Designing a nanobody against a Pedobacter response regulator

The surface this binder covered was a patch of helices and an adjoining loop on a response regulator from Pedobacter, where oily side chains lay among acidic ones. The binder was a nanobody, a single antibody domain with three variable loops (CDR1, CDR2 and CDR3) on a supporting framework. All structures and outcomes here were computed, and none was measured in an experiment.

Target sequence: MNKRILTIEDDPDILAILEIVFQEEGFEFISNSKGMTADEITLVHPDLVLLDVRIFGFEKTGAQICKELKQNAETRNLPIILLSAEQNLAQLAEACGADHYINKPFDIDDVVKVVNQFAS

Starting nanobody: QVQLQESGGGLVQPGGSLRLSCAASGSSGIIYVMGWYRQDPGKGRELVALITRRGKQYYAGSVKGRFTISRDNAKNTVYLEMSSLKPEDTAVYYCNANVRLDSGRYERFWGQGTQVTVSS

Predicted complex (target, then binder):
Amino acid sequence: MNKRILTIEDDPDILAILEIVFQEEGFEFISNSKGMTADEITLVHPDLVLLDVRIFGFEKTGAQICKELKQNAETRNLPIILLSAEQNLAQLAEACGADHYINKPFDIDDVVKVVNQFAS
Amino acid sequence: QVQLQESGGGLVQPGGSLRLSCAASGSSGIIYVMGWYRQDPGKGRELVALITRRGKQYYAGSVKGRFTISRDNAKNTVYLEMSSLKPEDTAVYYCNANVRLDSGRYERFWGQGTQVTVSS
């Protein structure tokens, strides 16, 4: 069965590129461009979440969502990777408990490497 | 069905420059993402660069800063400007077009390839 990657990102160009690249790697690609609550993410049953920090129009940041998922016993072990242009992204990832982070702009091969590492 | 025709390959000295072109023809709807891949004999095909119809560019780390992808949507043509070429850039370069299916996945079309050789 293909591993399921949920990507929460409002940039349609990034979503198009990631879908193509993750298809090449044999992943099931699921996306959301509006933002999702921790409960909604749990219902997707993803094997990994790629999560933007700034989600236009959504009530919480990706860092807040990540923290909620990591505080819940049901989702604590879910790999969460932040994808953002935010300054101090490493500090945000550590504070919210994210498993890794990727700075925007990104190299395609870096995203593939990180996702393969954590979606095993 | 989309047909792709590459041109512009050839032999160049290390440090030199080349410009690849690829024109798409045929009727198959909107080509959302175009790109370039490369392949050495006996190896897998490696992603070089992708460009969305809005012009957002994505690169492999090995070519970032040396190669520039661009696109002319009116001509359905994608370009790769290669500079500071190295012997390891020697490969057959393939043009790629990605057409979005109703499922939200992409159907992929390939050119026949053009040889780039950087002399050692």

Residues are numbered sequentially along each chain, without an antibody numbering scheme. Every swap was made in the nanobody, and each variant was built from the running best and compared with it.

Variant 1. The first swap was Y58->N in CDR2, where the tyrosine lay against the target's I17, F106 and I108. With it, the binder was expected to bind far less tightly. The asparagine still reached I17 and I108 and hydrogen-bonded to the backbone of F106, but the nanobody shifted and lost contacts in CDR1 and CDR3. A small polar side chain was probably a poor substitute for a ring among these hydrophobic residues.

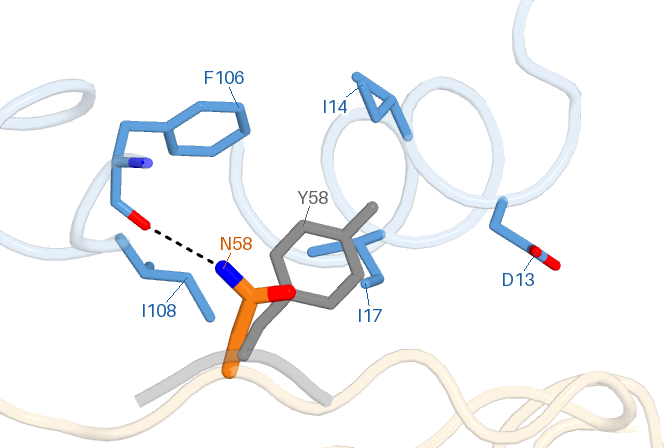
Y58->N beside the target's I17, F106 and I108, with the old side chain in gray, the new one in orange and target residues in blue. Throughout, dashed lines are the polar contacts of just the one model drawn; some don't hold up in repeat predictions, and the text doesn't count them.

Variant 2. R105->N replaced a CDR3 arginine that only grazed the target's E19 and Q23. The result was predicted to be about as tight a binder as the running best. The asparagine formed a hydrogen bond to Q23, perhaps worth little at the edge of the interface, where water competes for such bonds. The swap was not kept.

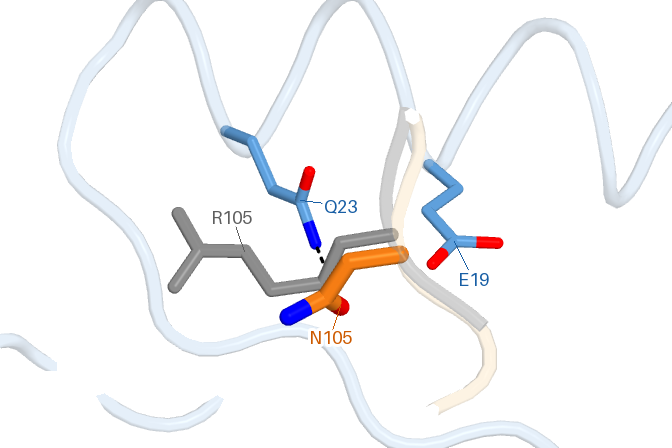
R105->N near the target's E19 and Q23.

Variant 3. R108->H changed a CDR3 arginine that rested against the target's E24 and formed a salt bridge with it. After this swap, the binder showed a large loss in predicted affinity. It could not be placed reliably on the target, so its contacts were unknown. Histidine, shorter and less flexible, may have been unable to reach the glutamate.

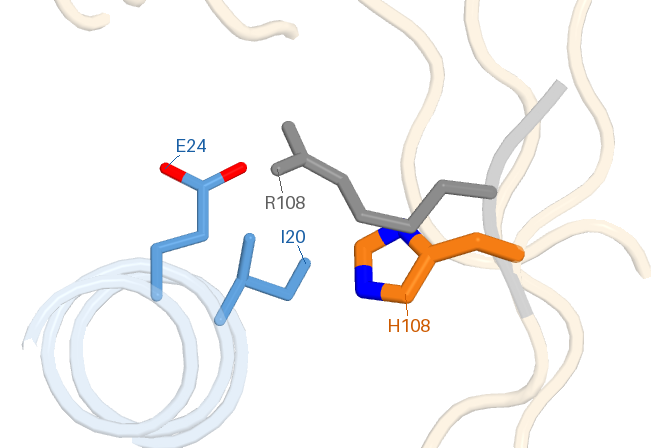
R108->H with the target's I20 and E24.

Variant 4. N98->I put a hydrophobic side chain in place of a CDR3 asparagine that touched the target's I20. Relative to the running best, this made a much poorer binder in the prediction, with no dependable binding position. Pairing two isoleucines sounds attractive, but the branched side chain may not have fitted, or the loop may have needed the asparagine's polar group.

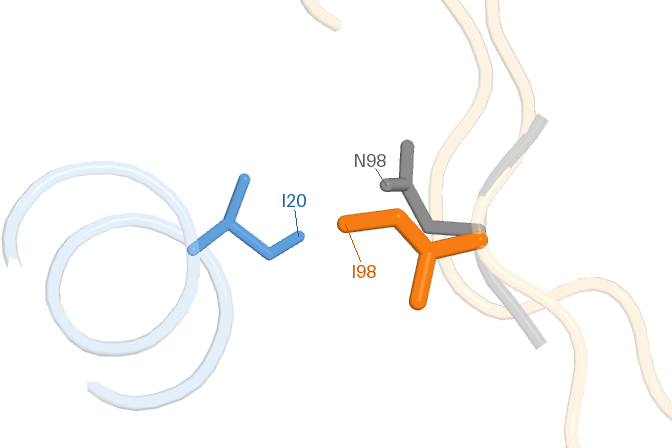
N98->I beside the target's I20, with the variant laid onto the earlier design's pose.

Variant 5. N98->Y tried an aromatic ring at the same contact with the target's I20. With tyrosine there, the binder was expected to bind much more weakly. Again its placement was uncertain, and the ring may simply have been too large for the space.

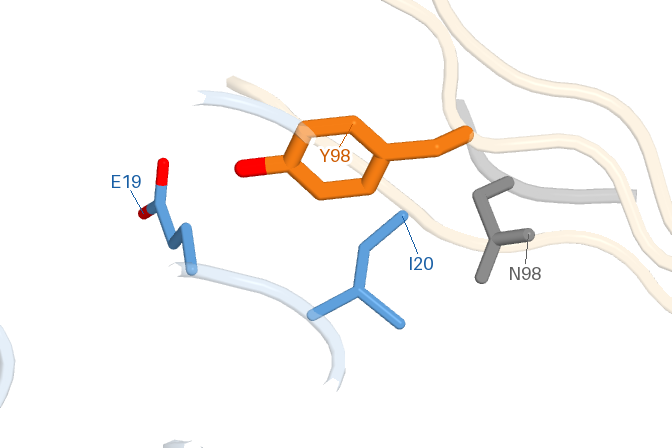
N98->Y with the target's E19 and I20.

Variant 6. R108->Q exchanged the arginine paired with the target's E24 for a neutral glutamine. This variant was computed to be a far looser binder than the running best. The glutamine made no lasting contact, framework Y37 lost its hydrogen bond to E24, and the binder's V33 and Y106 lost contact with I17 and I20, respectively. In these surroundings, removing the salt bridge seemed to unsettle neighboring contacts too.

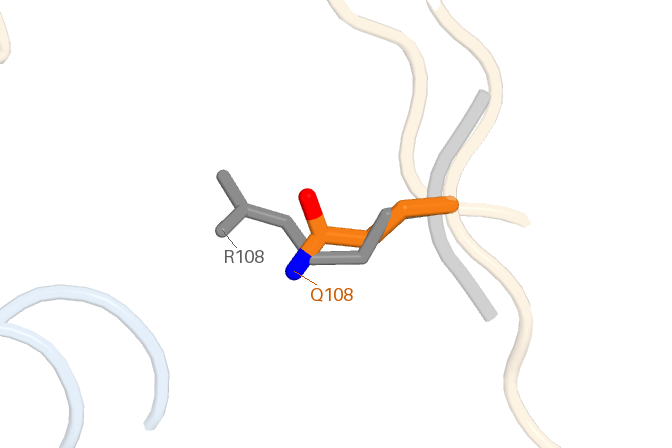
R108->Q, with the old binder laid onto the new pose and no target residue close enough to draw.

Variant 7. D102->R reversed the charge of a CDR3 residue that had no regular contact with the target. The binder showed a predicted gain in affinity and became the running best. The arginine made no regular contact either, so contacts did not explain the gain. A longer-range attraction to the acidic target was one possibility.

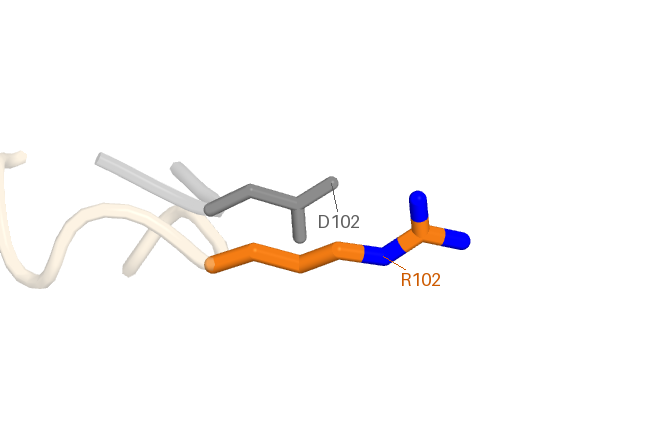
D102->R, with no target residue close enough to draw.

Variant 8. Y32->L replaced a CDR1 tyrosine that leaned on the target's A16. In the prediction, this made the nanobody a far poorer binder than the running best. No trustworthy arrangement of the complex emerged, which left the cause unclear. Leucine itself may have sat badly in this loop.

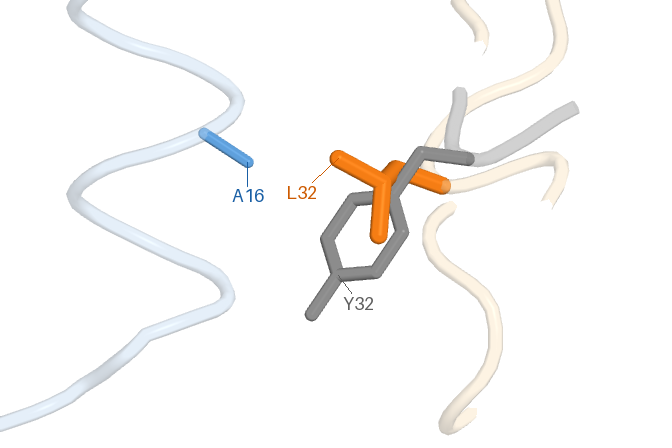
Y32->L next to the target's A16.

Variant 9. V33->I added one carbon to a CDR1 valine nestled against the target's I17 and I20. With it, the binder was expected to bind far less tightly. The isoleucine kept those contacts and reached A16, but the binder's Y59 lost its backbone hydrogen bond to the target's I108, and the binder's Y106 came away from A16 and I20. The extra bulk probably acted as a wedge in an already snug spot.

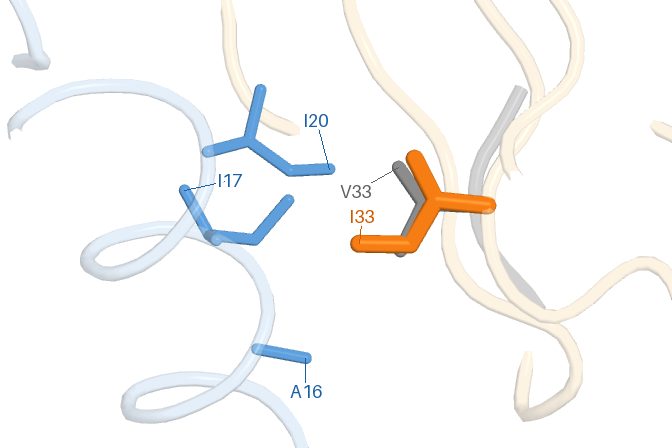
V33->I among the target's A16, I17 and I20.

Variant 10. N98->S shortened the asparagine beside the target's I20 while keeping it polar. The result was modelled as a much looser binder than the running best. Serine hardly reached I20, and the losses spread to the Y59 backbone bond and the contacts of the binder's K56 with D13 and Y106 with I20. With smaller, oilier and larger replacements all faring badly, asparagine's particular size and polarity seemed to matter.

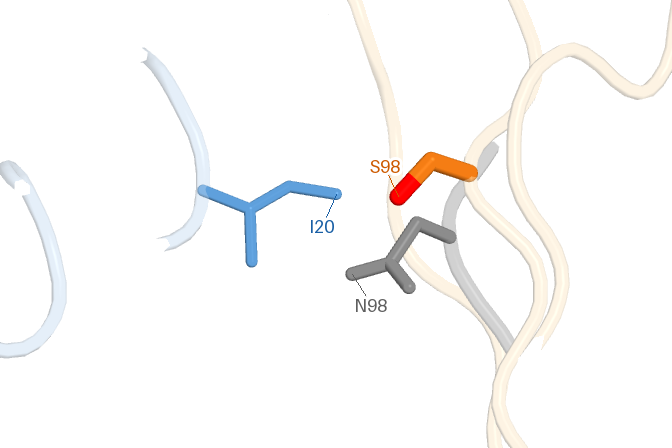
N98->S beside the target's I20.

Variant 11. T52->N altered a CDR2 threonine that hydrogen-bonded to the target's D13 and touched both D13 and I17. Afterward, the binder showed a steep loss in predicted affinity. It adopted a different pose, with the asparagine against I20 and E24 and hydrogen-bonded to Q23 and the I20 backbone. Asparagine apparently could not do threonine's job in the original spot, and its new bonds did not compensate.

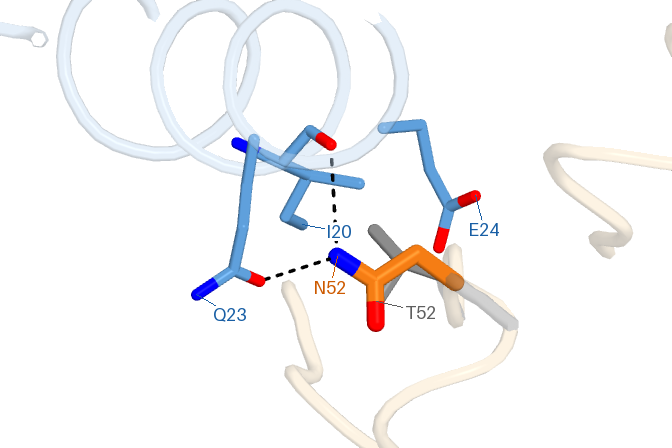
T52->N near the target's I20, Q23 and E24, with the old binder laid onto the new pose.

Variant 12. Y58->F removed the hydroxyl from the ring lying against the target's I17, F106 and I108. This made a better predicted binder, and the variant became the running best, carrying R102 with it. The phenylalanine kept those contacts and added D13 and I14, while the binder's K56 gained a salt bridge to D11. Without the hydroxyl, the ring could probably settle more fully into this largely hydrophobic hollow.

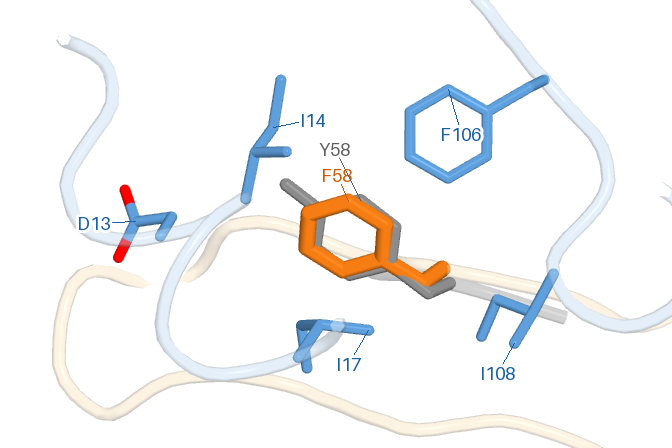
Y58->F among the target's D13, I14, I17, F106 and I108.

Variant 13. K56->R replaced the CDR2 lysine that now paired with the target's D11 and touched D13. With arginine, the binder was expected to bind less tightly. Both contacts survived and the binder's Y32 reached I20, but in CDR3, R100 lost a salt bridge to E19 and Y106 lost contact with E19 and I20. The bulkier charged group may have tilted the nanobody slightly.

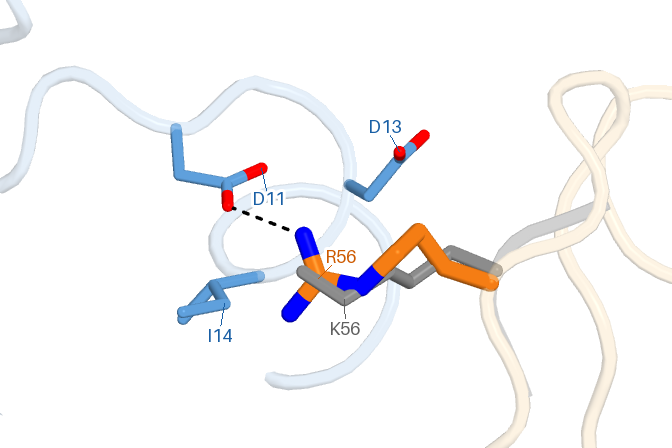
K56->R with the target's D11, D13 and I14.

Variant 14. Y106->L and R108->Q came together in CDR3, where the tyrosine touched the target's A16, E19 and I20 and the arginine paired with E24. The double variant was predicted to be a tighter binder and became the running best. Leucine kept E19 and I20, while glutamine lay against E24 and hydrogen-bonded to it. In the framework, K64 gained packing against the target's D107, though K56 lost its bridge to D11.

R108->Q alone had fared very badly in variant 6, so its effect depended on context. The smaller leucine may have let the glutamine reach E24, but R102 and F58 had also arrived since then, and neither new swap could be credited alone.

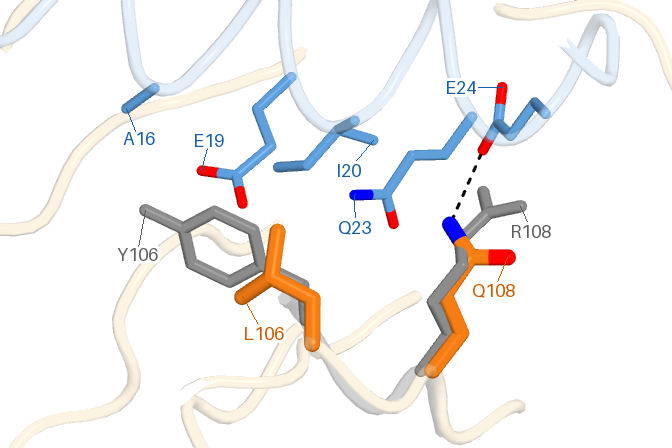
Y106->L and R108->Q with the target's A16, E19, I20, Q23 and E24.

Variant 15. V33->I and K56->R were combined, changing the valine against the target's I17 and I20 and the lysine against D13. The binder showed a large predicted loss in affinity relative to the running best. Isoleucine again added A16 and arginine bridged to D11, while the binder's K64 lost its packing against D107. Both swaps had been unfavorable separately, and their added bulk probably remained a problem.

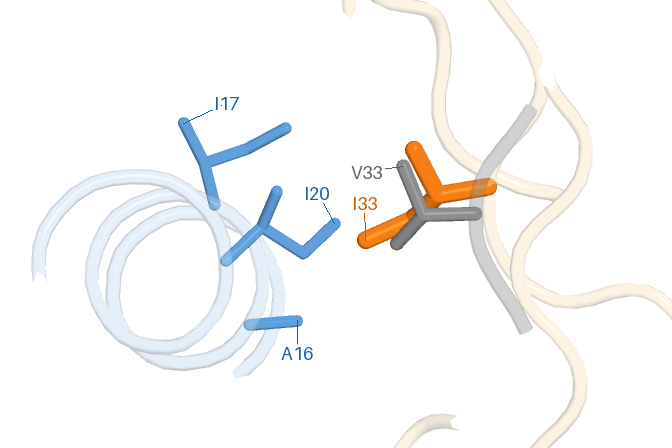
V33->I with the target's A16, I17 and I20.

Variant 16. R100->N removed a CDR3 arginine that formed a salt bridge with the target's E19. Relative to the running best, it made a poorer predicted binder. The short, neutral asparagine found no stable partner, suggesting that the arginine's reach and charge had been useful.

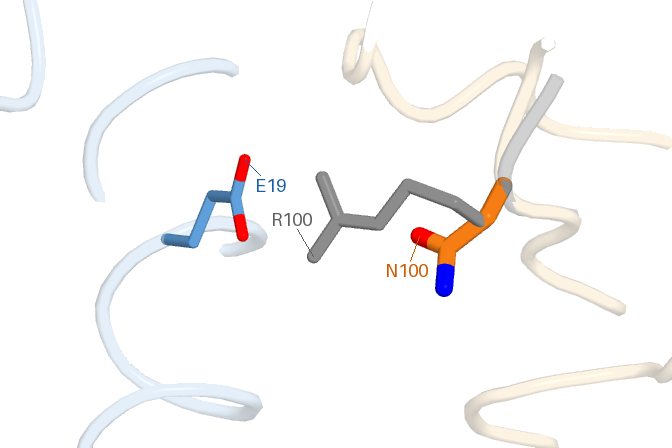
R100->N near the target's E19.

Variant 17. F58->L and L106->V shrank two binder residues: the ring in the hollow around the target's I14, I17, F106 and I108, and the leucine against E19 and I20. With both, the binder was expected to bind far more weakly. L58 reached D107 but lost D13 and I14, and V106 only brushed the helix. The binder's Y37 and Q108 lost their hydrogen bonds to E24, and L50 left the target's I108. Both sites were probably underfilled, though the blame could not be divided.

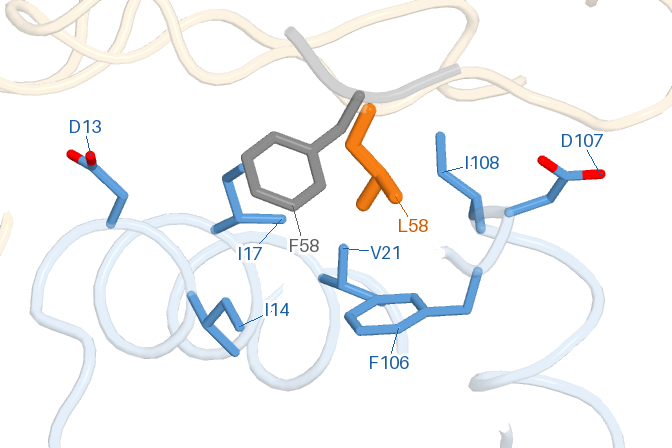
F58->L with the target's I14, I17, F106, D107 and I108.

Variant 18. Y32->D put an acid in place of the CDR1 tyrosine touching the target's A16. The result was computed to be about as tight a binder as the running best, and was not kept. Aspartate made no consistent contact, so touching A16 seemed dispensable here. The contacts did not explain why leucine had fared so much worse in an earlier design.

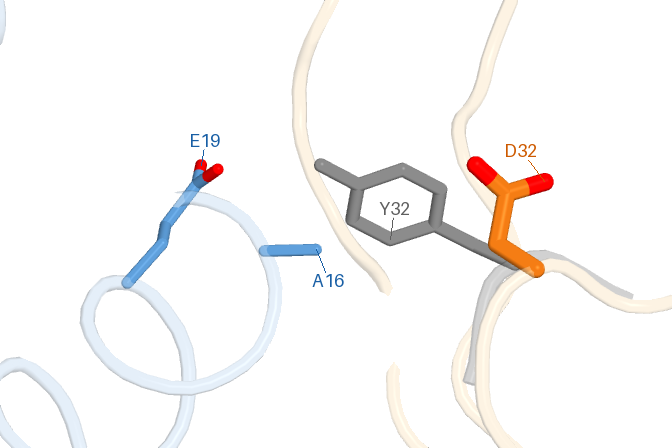
Y32->D near the target's A16 and E19.

Variant 19. T52->S took a methyl group from the threonine that hydrogen-bonded to the target's D13 and touched I17. The binder showed a loss in predicted affinity. Serine kept the bond to D13 but no longer touched I17, and a regained bridge from the binder's K56 to D11 did not make up the difference. Threonine probably suited this spot because it offered a hydroxyl to the acid and a methyl to the isoleucine.

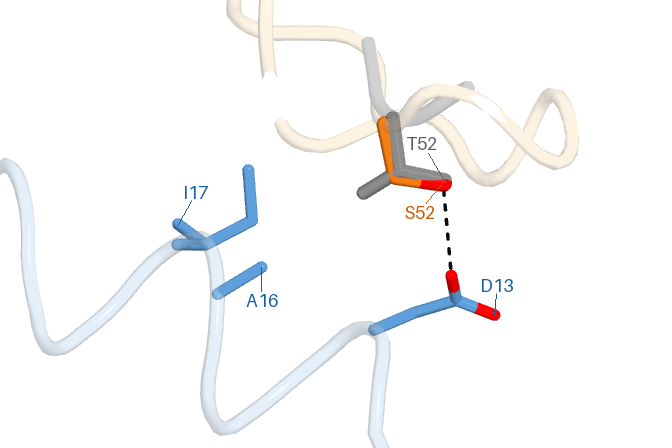
T52->S with the target's D13, A16 and I17.

The best design overall was variant 14, carrying Y58->F, D102->R, Y106->L and R108->Q. It was predicted to bind far better than the starting nanobody, with a confidently modelled interface.

Final nanobody: QVQLQESGGGLVQPGGSLRLSCAASGSSGIIYVMGWYRQDPGKGRELVALITRRGKQFYAGSVKGRFTISRDNAKNTVYLEMSSLKPEDTAVYYCNANVRLRSGRLEQFWGQGTQVTVSS

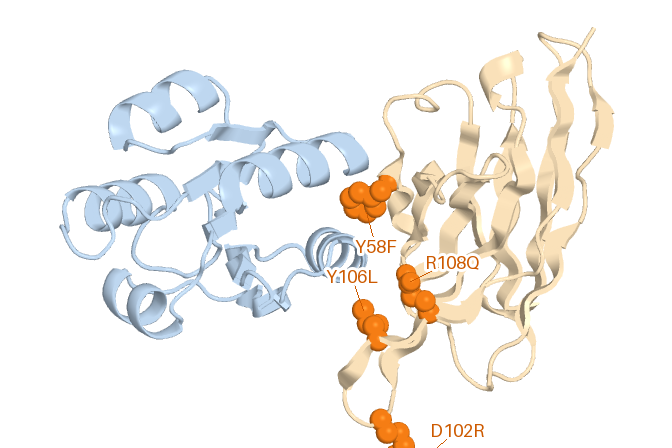
The whole final complex, with the target in pale blue, the binder in pale orange and the side chains that differ from the start as orange spheres.

For this target, the predictions favored a closely fitted cover over its hydrophobic I14, I17, I20, F106 and I108. On the binder, that meant phenylalanine at 58, valine at 33, asparagine at 98 and threonine at 52, with leucine at 106 working alongside glutamine at 108. L47, L50 and the backbone bonds from Y59 and G61 to the target's I108 and D109 also held the interface, though no swap tested them.

Around that core, the predictions favored positive or hydrogen-bonding partners for the target's acids: R54 and T52 for D13, R100 for E19, Y37 and Q108 for E24, and K64 for D107. Arginine was also preferred to aspartate at 102, despite making no regular contact.

The changes they argued against were extra bulk at binder positions 33 and 56, a small polar residue at 58, shrinking 58 and 106 together, and the replacements tried at 52, 98 and 100. Position 105 tolerated asparagine, 32 tolerated aspartate but not leucine, and 108 had to be judged together with the rest of the design.